The target is a DUF4325 domain-containing protein from Bacteroidales.

Target sequence: MCTINIKEVLESQNSLPNAGKILYNTIVDAIASDDKVVANMEGVSSLPSVFLNVSIGKIIDEYDMETLKSHIMFSKITRHQADRLKDYLLRYNQSPRSVSELK

Starting antibody Fv: VH: EVQLVQSGAEVKKPGESLKISCKGSGYLLIQDPIGWVRQMPGKGLEWMGYINPFWDLTRYSEKFKVQVTISADKSISTAYLQWSSLKASDTAMYYCARDPAIQSPLSQDHVWGQGTLVTVSS VL: DIVMTQTPLSLSVTPGQPASISCRSSQSLLTSNGKNQLHWYLQKPGQSPQLLIYEASNRYSGVPDRFSGSGSGTDFTLKISRVEAEDVGVYYCMQTRTNPSTFGQGTKVEIK

All structures and changes in binding described here are computed predictions, not experimental observations.

The first variant, S to V at VH position 104 (numbering is sequential along each chain), is predicted to leave the binder neither more nor less potent. Neither side chain keeps a lasting contact with the target from this CDR-H3 position, so the more hydrophobic valine apparently has nothing to bury itself against. The starting design remains the running best.

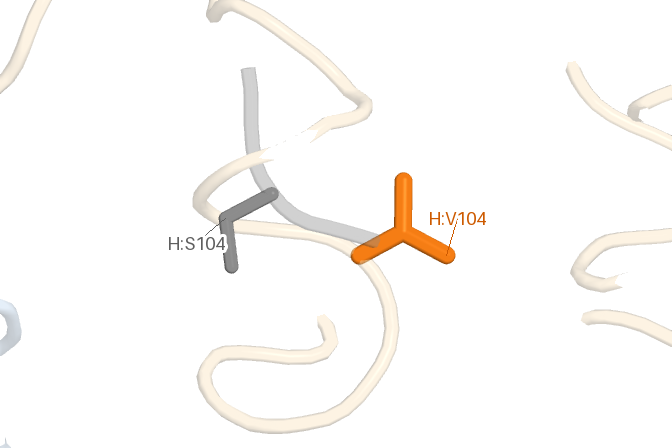
S (gray) to V (orange) at VH position 104, with the old binder laid onto the new pose and no target residue (blue in close-ups) near enough to draw. Here and below, any dashes link polar atoms that lie close in one sampled model; the text follows the consensus of the predictions, so the two can differ.

Relative to the running best, D to G at VH position 32 makes the modelled interaction neither stronger nor weaker. The CDR-H1 aspartate only grazes target F74, S75, K76 and I77, and glycine makes no stable contact. VH Q31 also loses target A82, and VH F54 loses target I77 and L89, at no evident net cost. The replacement is not kept.

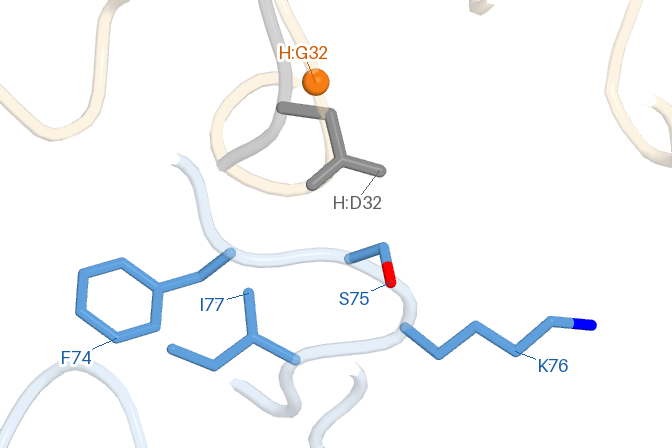
D to G at VH position 32, with target F74, S75, K76 and I77.

The binder bearing F to S at VH position 54 is predicted to underperform the running best by a wide margin. This CDR-H2 phenylalanine lies against target F74, I77, A82, L85, K86 and L89, a mostly hydrophobic patch spanning strand, loop and helix. The serine variant cannot be placed reliably on the target, so its contacts are unknown, but a small polar side chain probably cannot cover this surface. Phenylalanine stays.

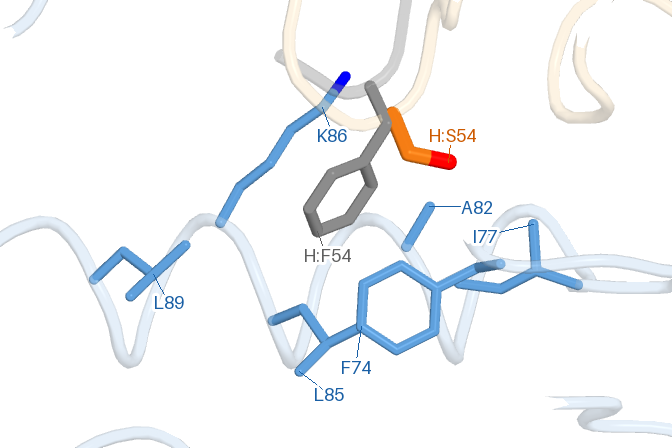
F to S at VH position 54, with target F74, I77, A82, L85, K86 and L89.

Between the running best and the variant with I to W at VH position 102, the better predicted binder is the variant, by far. Isoleucine at this CDR-H3 position has no lasting contact, whereas tryptophan rests against target K36, S70, H71, I72 and M73. The broad indole ring seems to reach a surface that isoleucine cannot, outweighing the loss of contact between VH Q31 and target A82 and between VH F54 and target I77. This variant becomes the running best.

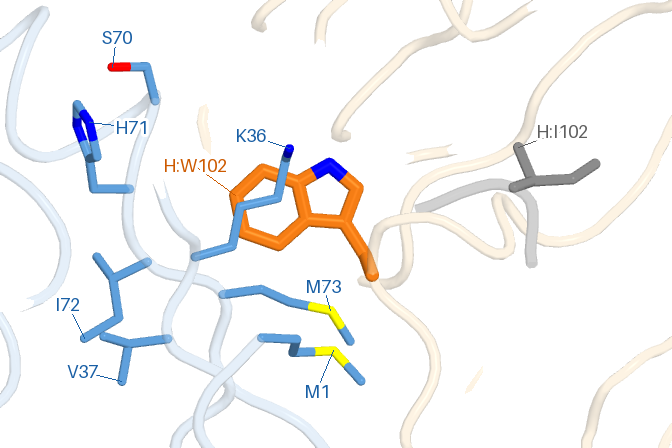
I to W at VH position 102, with the old binder laid onto the new pose and target residues including K36, S70, H71, I72 and M73.

P to R at VL position 100 renders the binder more potent in the prediction. Neither residue engages the target steadily, but nearby in CDR-L3, VL T96 gains a backbone hydrogen bond to target K36. Removing proline's constraint on the backbone may let the loop settle differently, although the contacts do not establish this. The arginine is carried forward alongside VH W102.

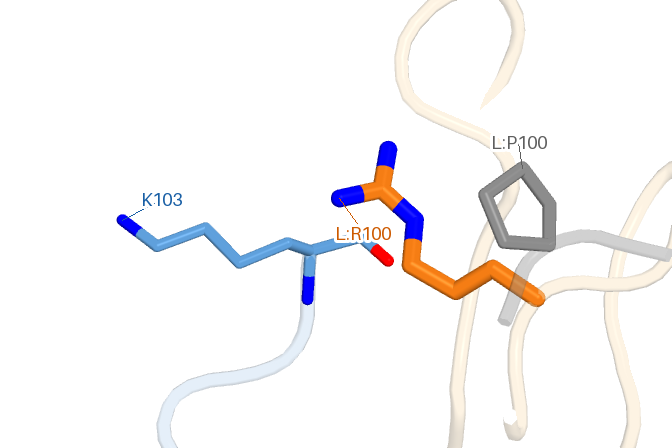
P to R at VL position 100, with target K103.

Compared with the running best, W to F at VH position 55 makes the predicted interaction much weaker. The CDR-H2 tryptophan nestles against target L68, K69, F74 and L89 and forms a hydrogen bond to the backbone of target I72. Phenylalanine touches target K69, I72 and F74, but it no longer reaches L68 or L89 and has no ring NH to donate. An aromatic ring alone therefore seems insufficient, and tryptophan is retained.

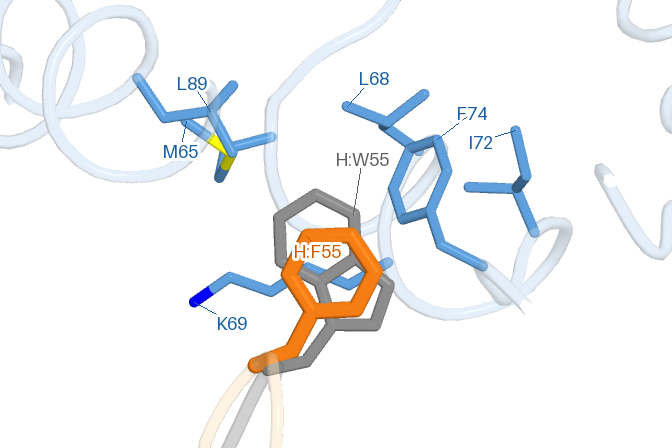
W to F at VH position 55, with target M65, L68, K69, I72, F74 and L89.

The binder carrying N to R at VL position 33 is expected to perform like the running best. The CDR-L1 asparagine only brushes target M1 and D35. The longer arginine lies against target C2, while VH F54 loses contact with target L89. These changes may offset each other or may simply matter little, and the replacement is not adopted.

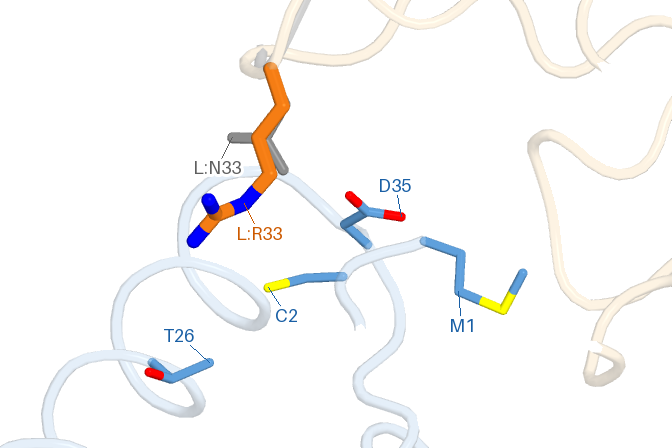
N to R at VL position 33, with target M1, C2, T26 and D35.

Of the running best and the variant with Q to I at VH position 103, the running best is computed to bind better. Both side chains merely skim target M1, so the local contacts do not explain the difference. Elsewhere, VH F54 loses target L89, and VL S32 loses a hydrogen bond to target S33. The branched isoleucine may act indirectly through the shape of CDR-H3. Glutamine stays.

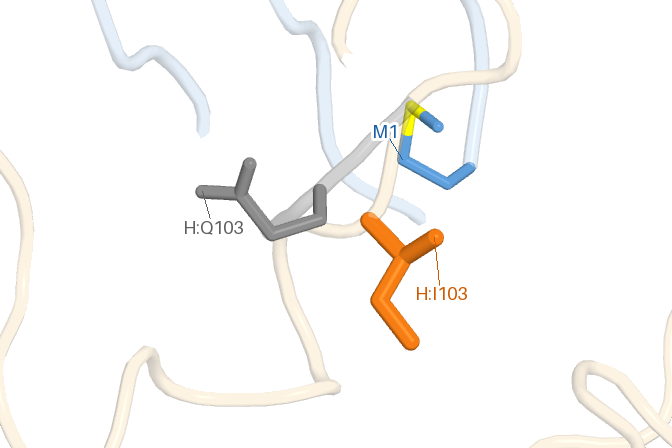
Q to I at VH position 103, with target M1.

L to W at VH position 29 leaves the binder's predicted potency about where it was. Leucine in the running best leans on target R79 from CDR-H1, and tryptophan does the same. The larger ring finds no additional partner, which suggests that leucine already supplies the nonpolar surface this spot can use. The running best is unchanged.

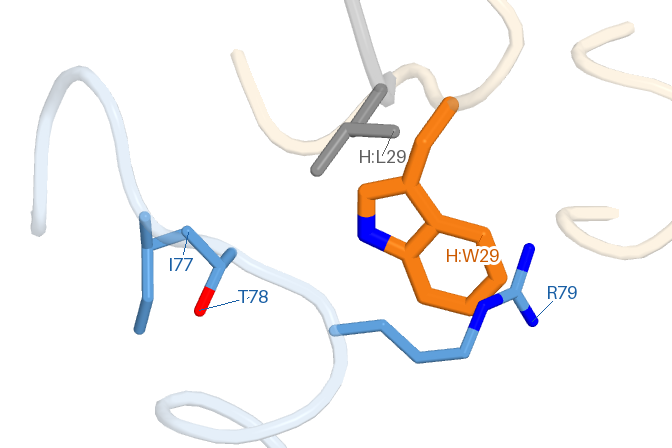
L to W at VH position 29, with target I77, T78 and R79.

Relative to the running best, N to M at VL position 33 neither strengthens nor weakens the computed interaction. Methionine gives up asparagine's faint contact with target M1 and D35 and forms nothing lasting in its place. Since arginine is also neutral here, this side chain appears to contribute little. Asparagine is kept.

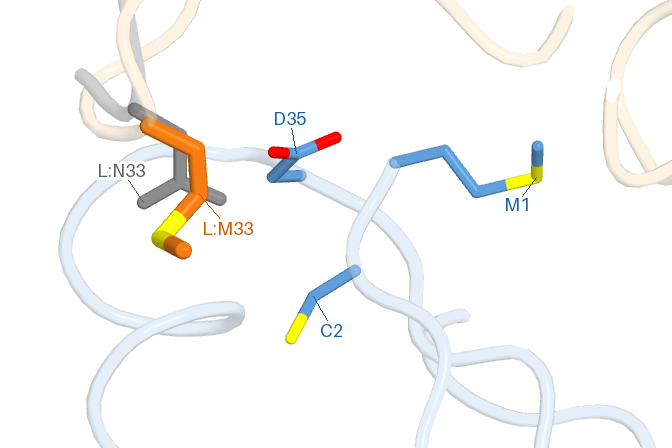
N to M at VL position 33, with target M1, C2 and D35.

With W to L at VH position 55, the binder is predicted to fall far short of the running best. No dependable bound arrangement emerges for this variant. Leucine is hydrophobic, but it has less surface to offer target L68, K69, F74 and L89, and its side chain cannot hydrogen bond to the backbone of target I72. As with phenylalanine, the likely deficit is the indole's size, its NH or both. Tryptophan again stays.

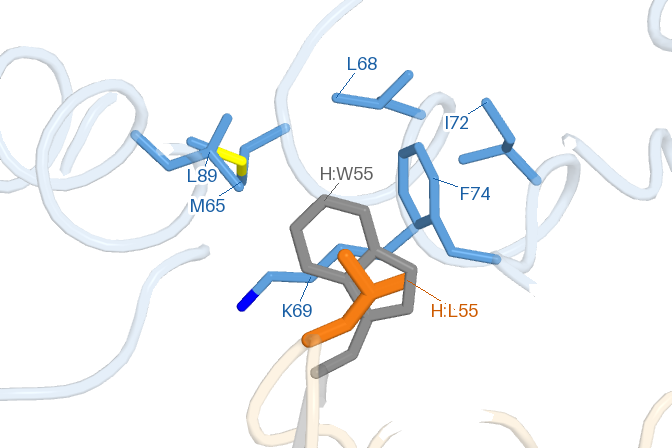
W to L at VH position 55, with target M65, L68, K69, I72, F74 and L89.

Between the running best and the variant with L to E at VH position 29, the prediction heavily favors the running best. Glutamate could in principle pair with target R79, yet it loses leucine's contact there and forms no salt bridge. The binder shifts on the target: VH D32 and P33 come away from target M73, and VH L57 from target K69. Given that tryptophan is tolerated, a nonpolar side chain here probably helps hold CDR-H1 in place. The variant is dropped.

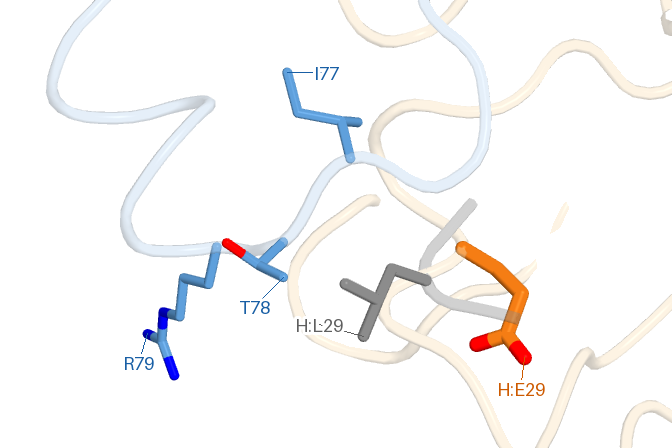
L to E at VH position 29, with target I77, T78 and R79.

T to Q at VH position 58 renders the modelled binder neither more nor less potent. This CDR-H2 position has no persistent target contact with either side chain. In the other chain, VL T31 gains contact with target D35 and VL N33 gains a hydrogen bond to the backbone of target M1, with no apparent benefit. Threonine is retained.

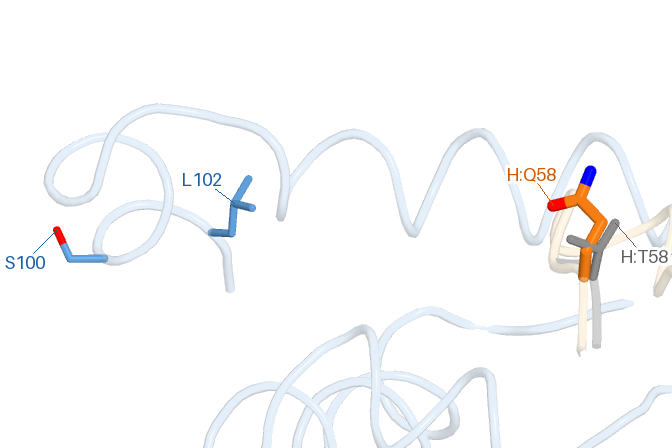
T to Q at VH position 58, with target S100 and L102.

Against the running best, W to R at VH position 102 greatly weakens the predicted interaction. Tryptophan covers target K36, H71, I72 and M73, whereas arginine keeps only M73. The binder moves, VH D32 loses target M73, and the backbone hydrogen bond from VL T96 to target K36 disappears. A flexible, charged side chain is probably a poor substitute for the rigid ring, especially near the positive charge of target K36. The replacement is rejected.

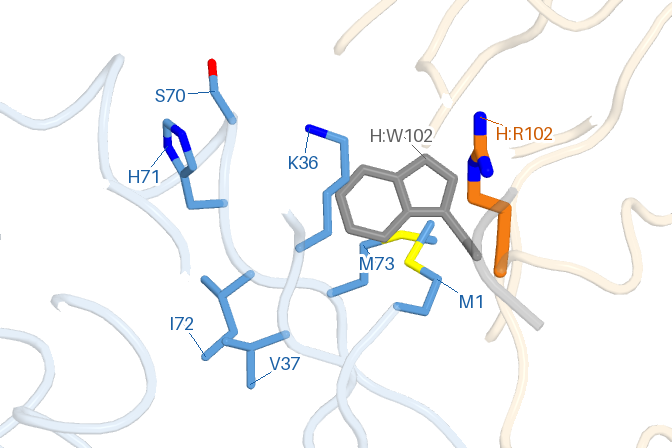
W to R at VH position 102, with target residues including K36, H71, I72 and M73.

The binder bearing D to A at VH position 32 is predicted to outperform the running best. Aspartate by now sits against target M73, which alanine hardly reaches. However, VH L28 gains contact with target T78 and R79, and VH I30 with target I77, while VH F54 loses target L89. A small, uncharged residue may let CDR-H1 lie closer to the target. Glycine's lack of benefit could reflect its flexibility or the earlier design in which it appears. The alanine variant becomes the running best.

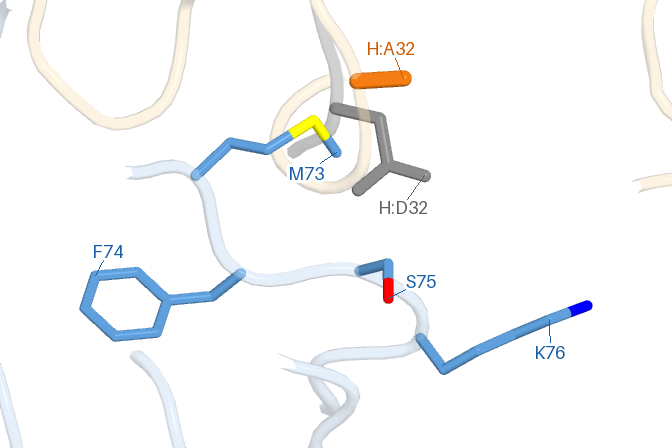
D to A at VH position 32, with target M73, F74, S75 and K76.

Of the running best and the variant with L to F at VH position 28, the stronger predicted binder is the running best. Leucine contacts target T78 and R79, but phenylalanine holds only R79. VH I30 loses target I77, and VH Q31 loses target K76 and I77, suggesting that the bulkier ring unseats CDR-H1. New contacts from VL T31 to target D35 and from VL N33 to the backbone of target M1 do not compensate. Leucine stays.

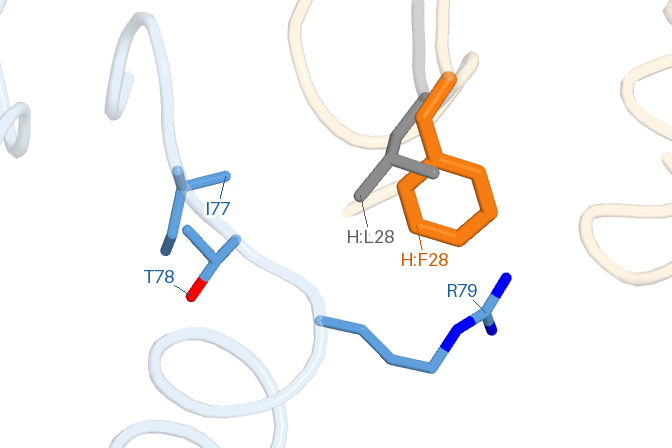
L to F at VH position 28, with target I77, T78 and R79.

W to R at VH position 102, now in the presence of VH A32, is predicted to render the binder far less potent. Arginine again keeps target M73 while giving up K36, H71 and I72. VH Q31 loses target K76, and the hydrogen bonds from VL T96 to target K36 and from VL N99 to target S70 break, although VL T31 gains target D35. The preference for tryptophan thus holds in both backgrounds, and the running best stands.

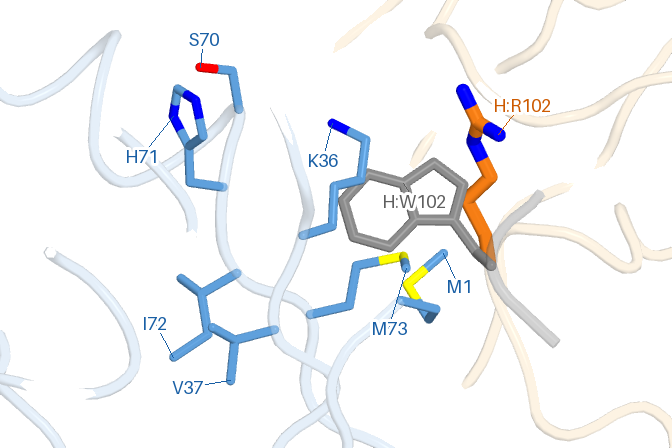
W to R at VH position 102, with target M1, K36, V37, S70, H71, I72 and M73.

Relative to the running best, A to D at VH position 101 makes the computed interaction much weaker. Alanine lightly touches target M1 and K36. Aspartate forms a salt bridge with that lysine, and VH W102 gains target V38, but VL T96 and N99 lose their hydrogen bonds to target K36 and S70, respectively. The salt bridge may draw the lysine away from CDR-L3, or fail to repay the cost of stripping water from the carboxylate. Alanine is retained.

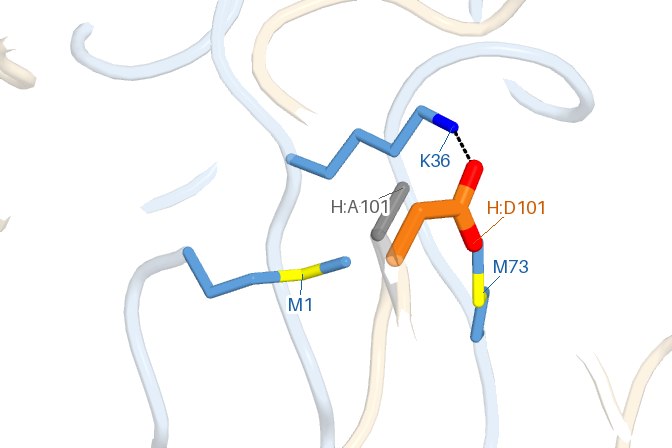
A to D at VH position 101, with target M1, K36 and M73.

The best design overall combines I to W at VH position 102, P to R at VL position 100 and D to A at VH position 32. It is predicted to bind far better than the starting design, and its interface is modelled with confidence.

Final sequence: VH: EVQLVQSGAEVKKPGESLKISCKGSGYLLIQAPIGWVRQMPGKGLEWMGYINPFWDLTRYSEKFKVQVTISADKSISTAYLQWSSLKASDTAMYYCARDPAWQSPLSQDHVWGQGTLVTVSS VL: DIVMTQTPLSLSVTPGQPASISCRSSQSLLTSNGKNQLHWYLQKPGQSPQLLIYEASNRYSGVPDRFSGSGSGTDFTLKISRVEAEDVGVYYCMQTRTNRSTFGQGTKVEIK

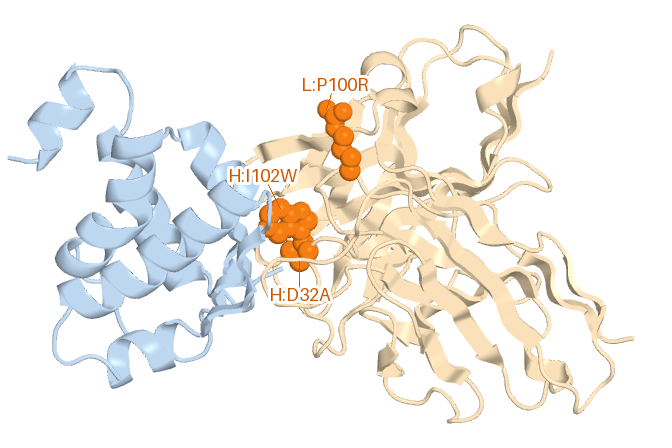
The final complex, with the target in pale blue, the binder in pale orange and the side chains that differ from the start as orange spheres.

For this target, the predictions favor large aromatic side chains around the strand containing target I72, M73 and F74. VH F54 covers target F74, A82 and L85. VH W55 lies against target L68, K69, I72, F74 and L89 and hydrogen bonds to the I72 backbone, while VH W102 spans target K36, H71, I72 and M73.

Around these anchors, the predictions favor leucine at VH position 28, a nonpolar residue at VH position 29 and alanine at VH position 32, with CDR-H1 running along target K76 to R79. Arginine is preferred to proline at VL position 100, apparently indirectly. Polar contacts complete the modelled interface: VH D109 pairs with target K76, and VL T96, R97 and N99 provide hydrogen bonds to target K36, S33, D34 and S70. The replacements tried at VH positions 58 and 104 and VL position 33 make little difference.

The predictions argue against smaller side chains at VH positions 54 and 55, arginine at VH position 102, acidic residues at VH positions 29 and 101, phenylalanine at VH position 28 and isoleucine at VH position 103. They favor keeping the existing packing and hydrogen bonds intact over adding an isolated contact, even a salt bridge.